Biochemist: What does this site ask of a binder? I see a greasy patch and a lot of polar edges.

Structural biologist: That mix is the problem. The target is riboflavin synthase from a Gemmatimonadota bacterium, an enzyme that makes vitamin B2. The site combines a helix carrying leucine, isoleucine, tyrosine and lysine with loops offering methionine, leucine and histidine, and a strand that is mostly polar. A binder has to cover the apolar parts while giving the charges and exposed backbone suitable partners.

Biochemist: Here are the two chains.
Target, riboflavin synthase: MFTGLVEAVGRVEGVDRAAGGLKISITAPFADELSLGQSIAVDGACLTVSGAQETMFEVTAVPATLERTVAGRYESGTAVNLERALRVGARLDGHLVQGHVDGLGTYLGGDKGTEDRRLRFRLPDAVARVTIPQGSITLSGISLTVAALDDPDVCTVAVIPHTWDHTNLSRLSPGDPVNVEGDLIGKYVLKAQSPWLTGGGGSPSGAS
Starting binder, a 69-residue minibinder: SEEEEEEKRLQFRLLFEQLERQFDKLPGSEEEIRAVREVIETIDSLSLDELEEEIVKAVRELLEKIRKQ

In silico complex, binder last:
């Protein structure tokens, strides 16, 4: 589990296609602190560390991940947002982020003022349906507040200087794809809008 | 399994903490914040079904306040 508070911007050093997917080598300031098998969010996609060295680590993106995320577009020099998995028991800053990318959105451009940058994104339909004004959304692994929704799948997010300066958002051009994860409470938004429901289903659910 | 149930309870705790922060951004939400804190304090004494009912209730209240802004 993650928070959508990006810890560092890494750099893709290379990609290598293999039978099990794409191997991605990433330079990061905390690479020497990573262990094999550790979970890390790369632009909000939860991936497993398969190699770690002093300045660089490796992950493998399986074909399903490549279809749902921007990882298939990575090349040497690509800037990526990085977050290590949240420890159990920590208080949550940002919002609850699973690292399960729901699909690709599209950056549409925005006002890049110095104090209150407003950026616009087209969302995948499944995310748009559960996104609410003043709610949370994850874009490229960044927890952002939805400042506005325009009919029916365009959101506006307000980006403060810290987030702009410490993520890869400033590198976006209109038309660029971005990884999108909807807020997990979106499941309950649908249930809360039904006049016939008084709560969730009547049985406990296992892990999904 | 007990491990799956424990993970689900942790997920609910984190979601209620998230909801508390969302209410804190909205004027006049003191009663909703108090209710969410009470669920968090008693989370281990509630069933998973009861926790789901409480979260749907809290989300409904959040949506109503957002519409009235």
């Amino acid at each position: 589990m993650f928070t959508g508070l990006v810890e560092a911007v890494g750099r893709v050093e290379g990609v290598d296609r293999a039978a099990g997917g794409l191997k991605i080598s990433i330079t990061a300031p905390f690479a020497d602190e990573l262990s094999l098998g550790q979970s890390i969010a790369v632009d909000g996609a939860c991936l497993t560390v398969s190699g770690a060295q002093e300045t660089m680590f490796e992950v493998t993106a399986v074909p399903a991940t490549l279809e749902r995320t921007v990882a298939g577009r990575y090349e040497s020099g690509t800037a990526v947002n990085l977050e290590r998995a949240l420890r159990v028991g920590a208080r949550l800053d940002g919002h609850l982020v699973q690292g399960h990318v729901d699909g690709l959105g599209t950056y549409l451009g925005g006002d890049k003022g110095t104090e209150d940058r407003r950026l616009r994104f087209r969302l995948p339909d499944a995310v748009a349906r559960v996104t609410i004004p003043q709610g949370s959304i994850t874009l490229s692994g960044i927890s952002l507040t939805v400042a506005a929704l325009d009919d029916p799948d365009v959101c506006t997010v307000a980006v403060i200087p810290h987030t702009w300066d410490h993520t890869n958002l400033s590198r976006l051009s209109p038309g660029d794809p971005v990884n999108v994860e909807g807020d997990l409470i979106g499941k309950y938004v649908l249930k809360a809008q039904s006049p016939w429901l008084t709560g969730g289903g009547g049985s406990p659910s296992g892990a999904s | 399994s007990e491990e799956e149930e424990e993970e689900k309870r942790l997920q609910f705790r984190l979601l209620f903490e998230q909801l508390e922060r969302q209410f804190d951004k909205l004027p006049g939400s003191e009663e909703e914040i108090r209710a969410v804190r009470e669920v968090i304090e008693t989370i281990d004494s509630l069933s998973l079904d009861e926790l789901e009912e409480e979260i749907v209730k809290a989300v409904r209240e959040l949506l109503e306040k957002i519409r009235k802004q």

Biochemist: How does the starting design sit, and how far can we trust what follows?

Structural biologist: Everything here, structures and binding effects alike, is computed; nothing has been measured in a laboratory. In the model, two binder helices do the work. Helix 1 runs past the target's Met1, Leu92, Leu96 and Ile185, while helix 3 lies along its Tyr188, Lys191 and Ala192.

Biochemist: Start with E4R + Q22L, both in helix 1. Glu4 has no steady target contact, and Gln22 lightly touches the target's Gln134, Gly135, Ser136, Asp183 and Ile185. What happens?

Structural biologist: A predicted gain, so this variant becomes the incumbent. Arg4 still has no steady contact. Leu22 keeps light contact with Gln134, Gly135 and Ile185, and the binder's Lys25 now hydrogen-bonds to the backbone of Gln134, though Arg60 no longer rests on Ala192. Leucine may suit the apolar side of Ile185 better than glutamine, but the two mutations were not separated.

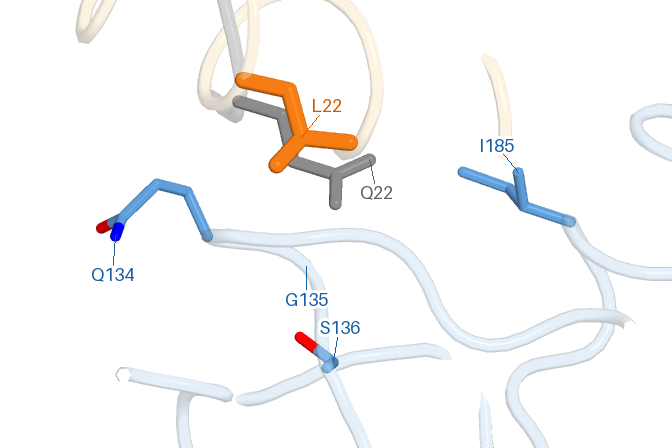
Q22L with target residues Gln134, Gly135, Ser136 and Ile185; the old side chain is gray, the new one orange and the target's residues blue. Only one of the repeated predictions is pictured each time, with dashes for its possible hydrogen bonds; some don't hold up in repeat predictions, and the text doesn't count them.

Biochemist: Next, E52Q in helix 3. Glu52 lies against the target's Tyr188 and forms a salt bridge with Lys191. Does the charge matter?

Structural biologist: The variant is expected to be a weaker binder, and the incumbent stays. Gln52 still covers Tyr188, but the salt bridge is gone. The likely reason is simple: glutamine is nearly the same size but has no negative charge to pair with the lysine.

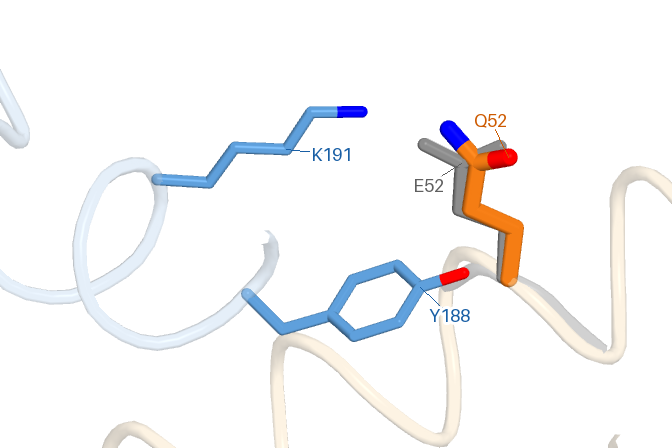
E52Q with target residues Tyr188 and Lys191.

Biochemist: Now L22P + I55T. Leu22 makes those light contacts near the strand, and Ile55, in helix 3, sits against the target's Tyr188.

Structural biologist: A large predicted loss; the incumbent holds. The model no longer settles on a reliable placement for the binder, so there are no new contacts to interpret. Proline tends to disrupt a helix, and threonine is smaller and more polar than isoleucine. Either could contribute, and this pair cannot say which does.

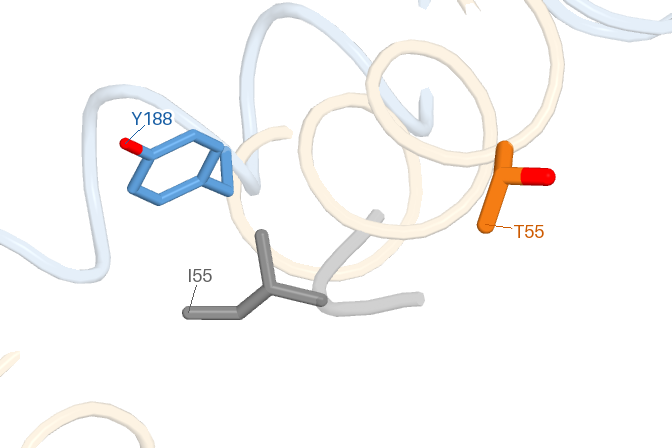
I55T beside target residue Tyr188, with the variant laid onto the earlier design's pose.

Biochemist: What about L19Y? Leu19 is in helix 1, against the target's Ile185.

Structural biologist: Far inferior by the score, so it is not carried forward. Tyr19 still meets Ile185, and Arg60 even regains its contact with Ala192, along with a hydrogen bond to that residue's backbone. Against that, Lys25 loses its hydrogen bond to the Gln134 backbone and Leu63 leaves Gln193. Tyrosine's extra bulk may be hard to accommodate here, though the contacts alone don't account for so large a drop.

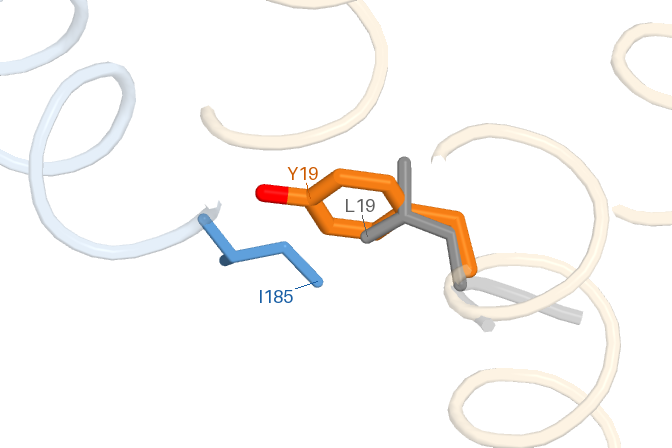
L19Y with target residue Ile185.

Biochemist: Then R21P + L63V. Arg21, in helix 1, hydrogen-bonds to the backbone of the target's Leu92 and Gly94. Leu63, in helix 3, lies against Gln193.

Structural biologist: This variant is expected to be a much weaker binder, and the incumbent remains. Pro21 has no steady target contact, so both of those hydrogen bonds vanish, as does the one from Lys25 to Gln134. Val63 moves its contact to Val189. Proline cannot replace arginine's hydrogen bonds and may also disturb the helix, but the share owed to L63V is unknown.

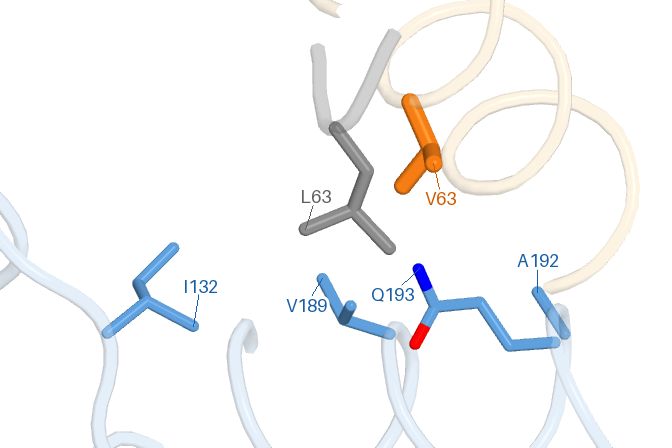
L63V with target residues Ile132, Val189, Ala192 and Gln193.

Biochemist: L14N puts a polar group in helix 1, where Leu14 touches the target's Met1, Leu92 and Leu96. How does that fare?

Structural biologist: No real change in predicted binding, so the incumbent stays. Asn14 keeps Leu92 and Leu96 but gives up Met1. Nearby, Leu10 also loses Met1 and Gln18 loses His95, while Arg60 returns to Ala192. Perhaps leucine was gaining little from this spot, since a polar replacement costs so little.

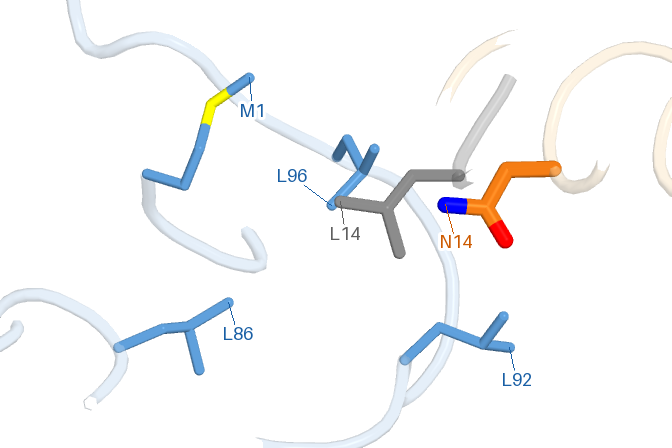
L14N with target residues Met1, Leu86, Leu92 and Leu96.

Biochemist: Try L22W + I55A: a large aromatic near the strand, and a trimmed side chain facing Tyr188.

Structural biologist: A predicted loss, and the incumbent stands. Trp22 makes fuller contact with Gln134, Gly135 and Ile185, and Ala55 still reaches Tyr188. Yet Leu15 swaps Leu96 for Ile185 and Tyr188, and Lys25 loses its hydrogen bond to Gln134. Alanine offers less apolar surface than isoleucine, which may hurt, but the pair leaves the blame open. More contact at position 22 does not rescue the variant.

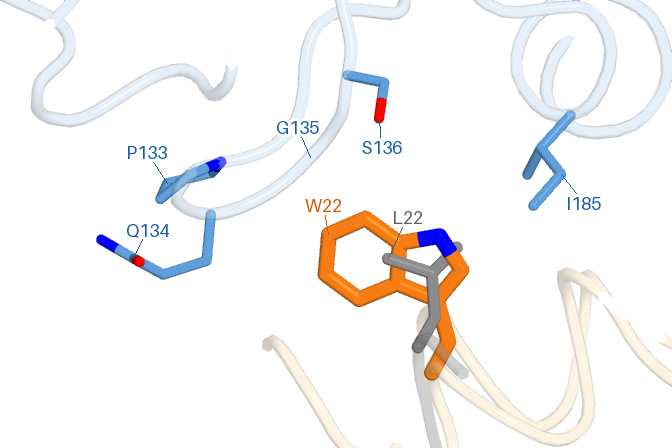
L22W with target residues Pro133, Gln134, Gly135, Ser136 and Ile185.

Biochemist: And L62M? Leu62 is in helix 3 and only grazes the target's Ile132.

Structural biologist: The score is essentially level, so the incumbent is kept. Met62 rests more fully against Ile132. Both side chains are apolar and similar in size, which may be why the exchange matters so little.

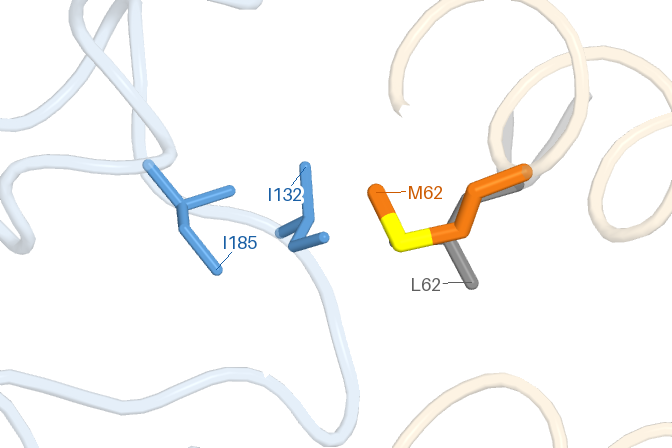
L62M with target residues Ile132 and Ile185.

Biochemist: Back to position 14 with L14A, which removes most of the side chain.

Structural biologist: Predicted binding is again about the same, and the incumbent stays. Ala14 touches only Leu96; Met1 and Leu92 are lost, and Leu10 loses Met1 too. As with asparagine, leucine's contacts here seem to contribute little.

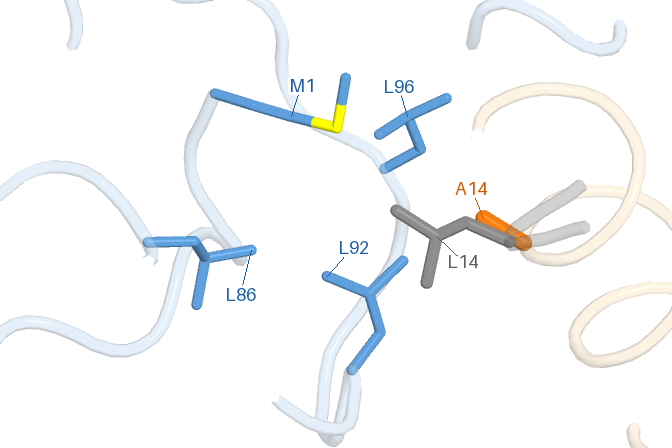
L14A with target residues Met1, Leu86, Leu92 and Leu96.

Biochemist: Now L14Y + Q18E. Gln18, one turn along from position 14, touches the target's His95 and Ile185 and hydrogen-bonds to Asp183.

Structural biologist: The variant is superior by the score and becomes the new incumbent. Tyr14 keeps Met1, Leu92 and Leu96, adds Leu86, and hydrogen-bonds to the backbone of Ala90. Glu18 keeps Ile185 but loses His95, and its negative charge now sits near that of Asp183, which looks unfavorable. Tyrosine's wider, partly polar reach is a plausible source of the gain, though the two were tested only together.

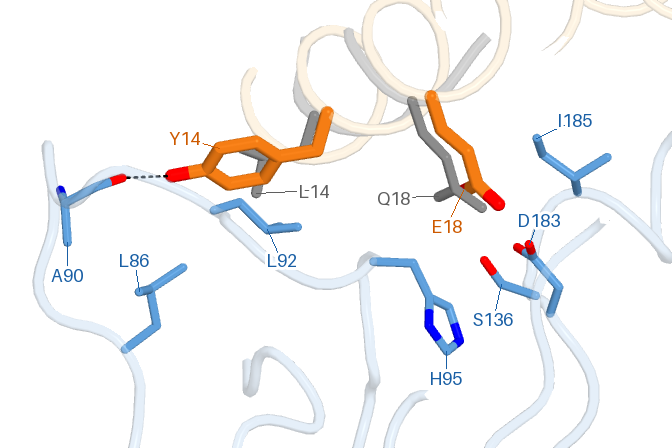
L14Y and Q18E with target residues Leu86, Ala90, Leu92, His95, Ser136, Asp183 and Ile185.

Biochemist: E52D keeps the negative charge opposite Lys191 but shortens the side chain. Is charge enough?

Structural biologist: A large predicted loss; the incumbent is unchanged. The model finds no dependable placement for this variant, so its contacts can't be read. Aspartate's shorter reach may fail to serve both Tyr188 and Lys191, but that is only an inference.

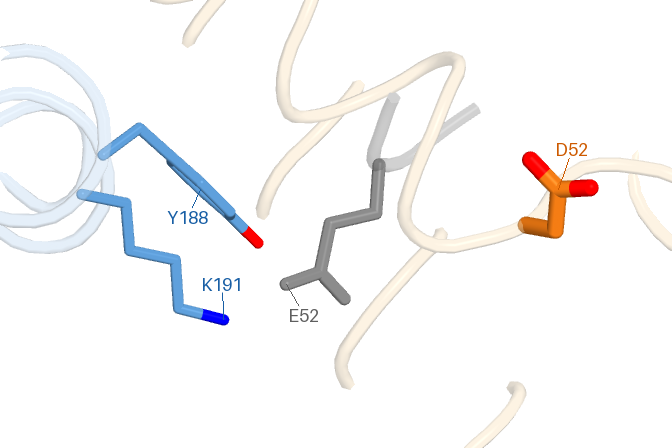
E52D with target residues Tyr188 and Lys191, with the variant laid onto the earlier design's pose.

Biochemist: What of Q11V + L63Y? Gln11, in helix 1, meets the target's Leu96, and Leu63 lightly touches Val189, Ala192 and Gln193.

Structural biologist: It is expected to be a weaker binder, so the incumbent stays. Val11 still meets Leu96, but Tyr63 retains only a light touch on Gln193, and Leu15 loses Leu96. The larger, more polar tyrosine may fit poorly beside Val189 and Ala192, but the pair does not isolate it.

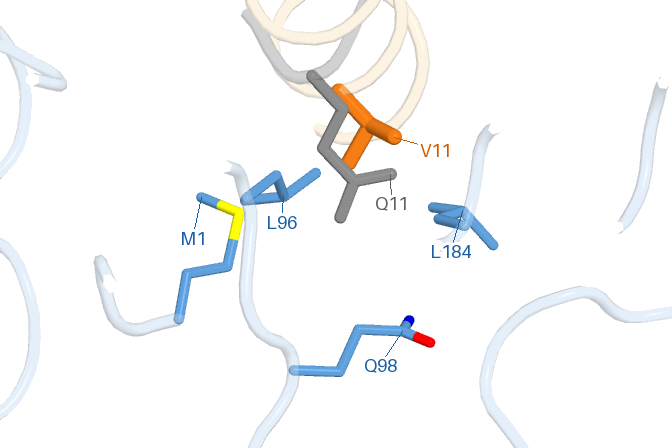
Q11V with target residues Met1, Leu96, Gln98 and Leu184.

Biochemist: Consider Y14I + E52H, which touches both Tyr14 and the glutamate facing Lys191.

Structural biologist: Inferior by the score, and not adopted. Ile14 keeps Met1, Leu92 and Leu96 but loses Leu86 and the hydrogen bond to Ala90's backbone. His52 still contacts Tyr188 and Lys191, with a hydrogen bond to the lysine in place of the salt bridge. Losing glutamate's negative charge is a likely cost, but the tyrosine's loss may count as well.

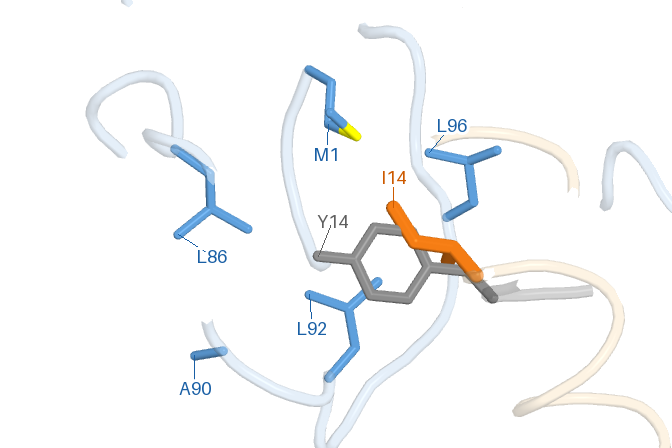
Y14I with target residues Met1, Leu86, Ala90, Leu92 and Leu96.

Biochemist: L15A + R60F next. Leu15 lies against the target's Leu96 and Leu184, and Arg60 rests on Ala192.

Structural biologist: A large predicted loss, leaving the incumbent in place. Ala15 only grazes Leu184 and Ile185, and Phe60 has faint contact with Ala192 and Leu197. Tyr14 and Arg21 also lose hydrogen bonds to the target's backbone, although Glu18 gains one to Ser136. Alanine covers far less apolar surface than leucine, a likely part of the cost, but the separate effects are unknown.

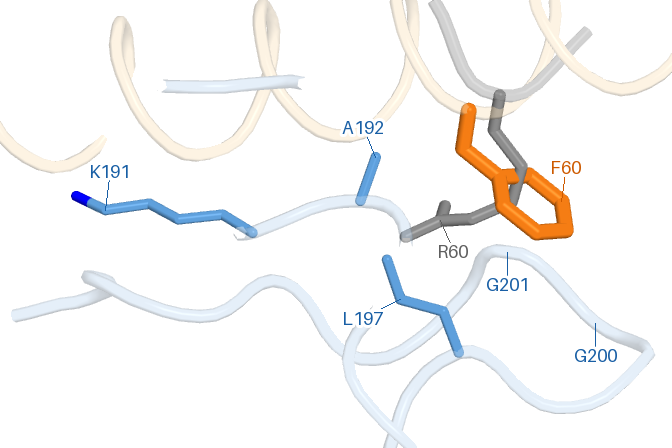
R60F with target residues Lys191, Ala192, Leu197, Gly200 and Gly201.

Biochemist: And L19N, at the position facing Ile185?

Structural biologist: A predicted gain, and this variant becomes the incumbent. Asn19 only skims Ile185. Elsewhere Glu7 reaches Met1, Gln11 regains Leu184 and Tyr14 meets His95, while Tyr14 gives up Met1, Leu86 and its hydrogen bond to Ala90. A compact polar side chain may suit this position better than a bulky one, but the contacts don't settle why it wins.

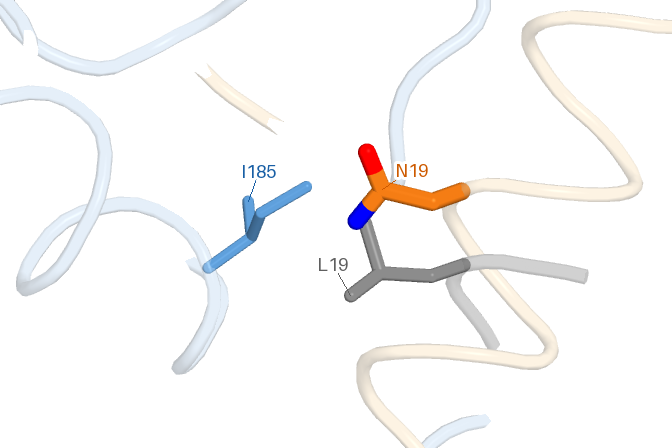
L19N with target residue Ile185.

Biochemist: So where does the series end?

Structural biologist: With that last variant as the overall best, predicted to be far better than the start. It carries E4R, Q22L, L14Y, Q18E and L19N.
Final binder: SEEREEEKRLQFRYLFEENERLFDKLPGSEEEIRAVREVIETIDSLSLDELEEEIVKAVRELLEKIRKQ

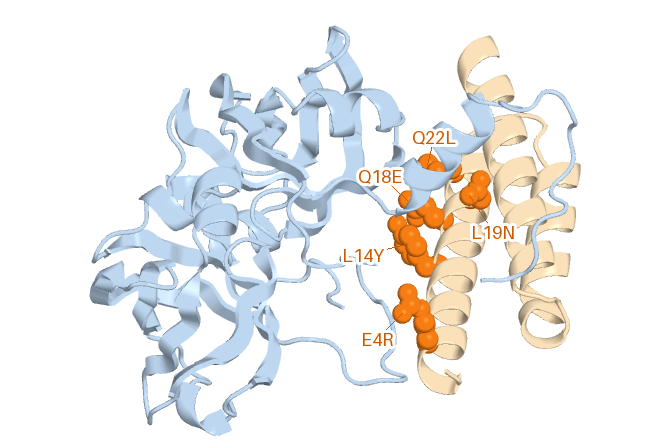
The whole final complex, with the target pale blue, the binder pale orange, and the side chains that differ from the start as orange spheres.

Biochemist: What does this target want from a binder, then?

Structural biologist: The clearest preference is glutamate at position 52, facing Tyr188 and Lys191. The predictions disfavor glutamine and, more strongly, aspartate; histidine also lost, but alongside Y14I. So they favor both negative charge and full length.

On helix 1, they favor tyrosine at 14, with the caveat that it arrived with Q18E; leucine, asparagine and alanine scored alike there. In the final model Tyr14 lies among Leu92, His95 and Leu96 and hydrogen-bonds to Asp183. Position 19 favors asparagine over leucine, and tyrosine is strongly disfavored. Leucine at 22 is the kept choice, though its gain came with E4R.

Apolar side chains at 15, 55, 56, 59 and 63 cover the target's helix, and Arg60 and Arg21 hydrogen-bond to target backbone. Replacements at 15, 21, 55, 60 and 63 appeared only in losing pairs, so keeping the originals is the cautious reading, not a proven rule. Proline within helix 1 is best avoided: both variants containing it fell sharply, though each had a second mutation. And extra contact alone is a poor guide, as L22W + I55A shows.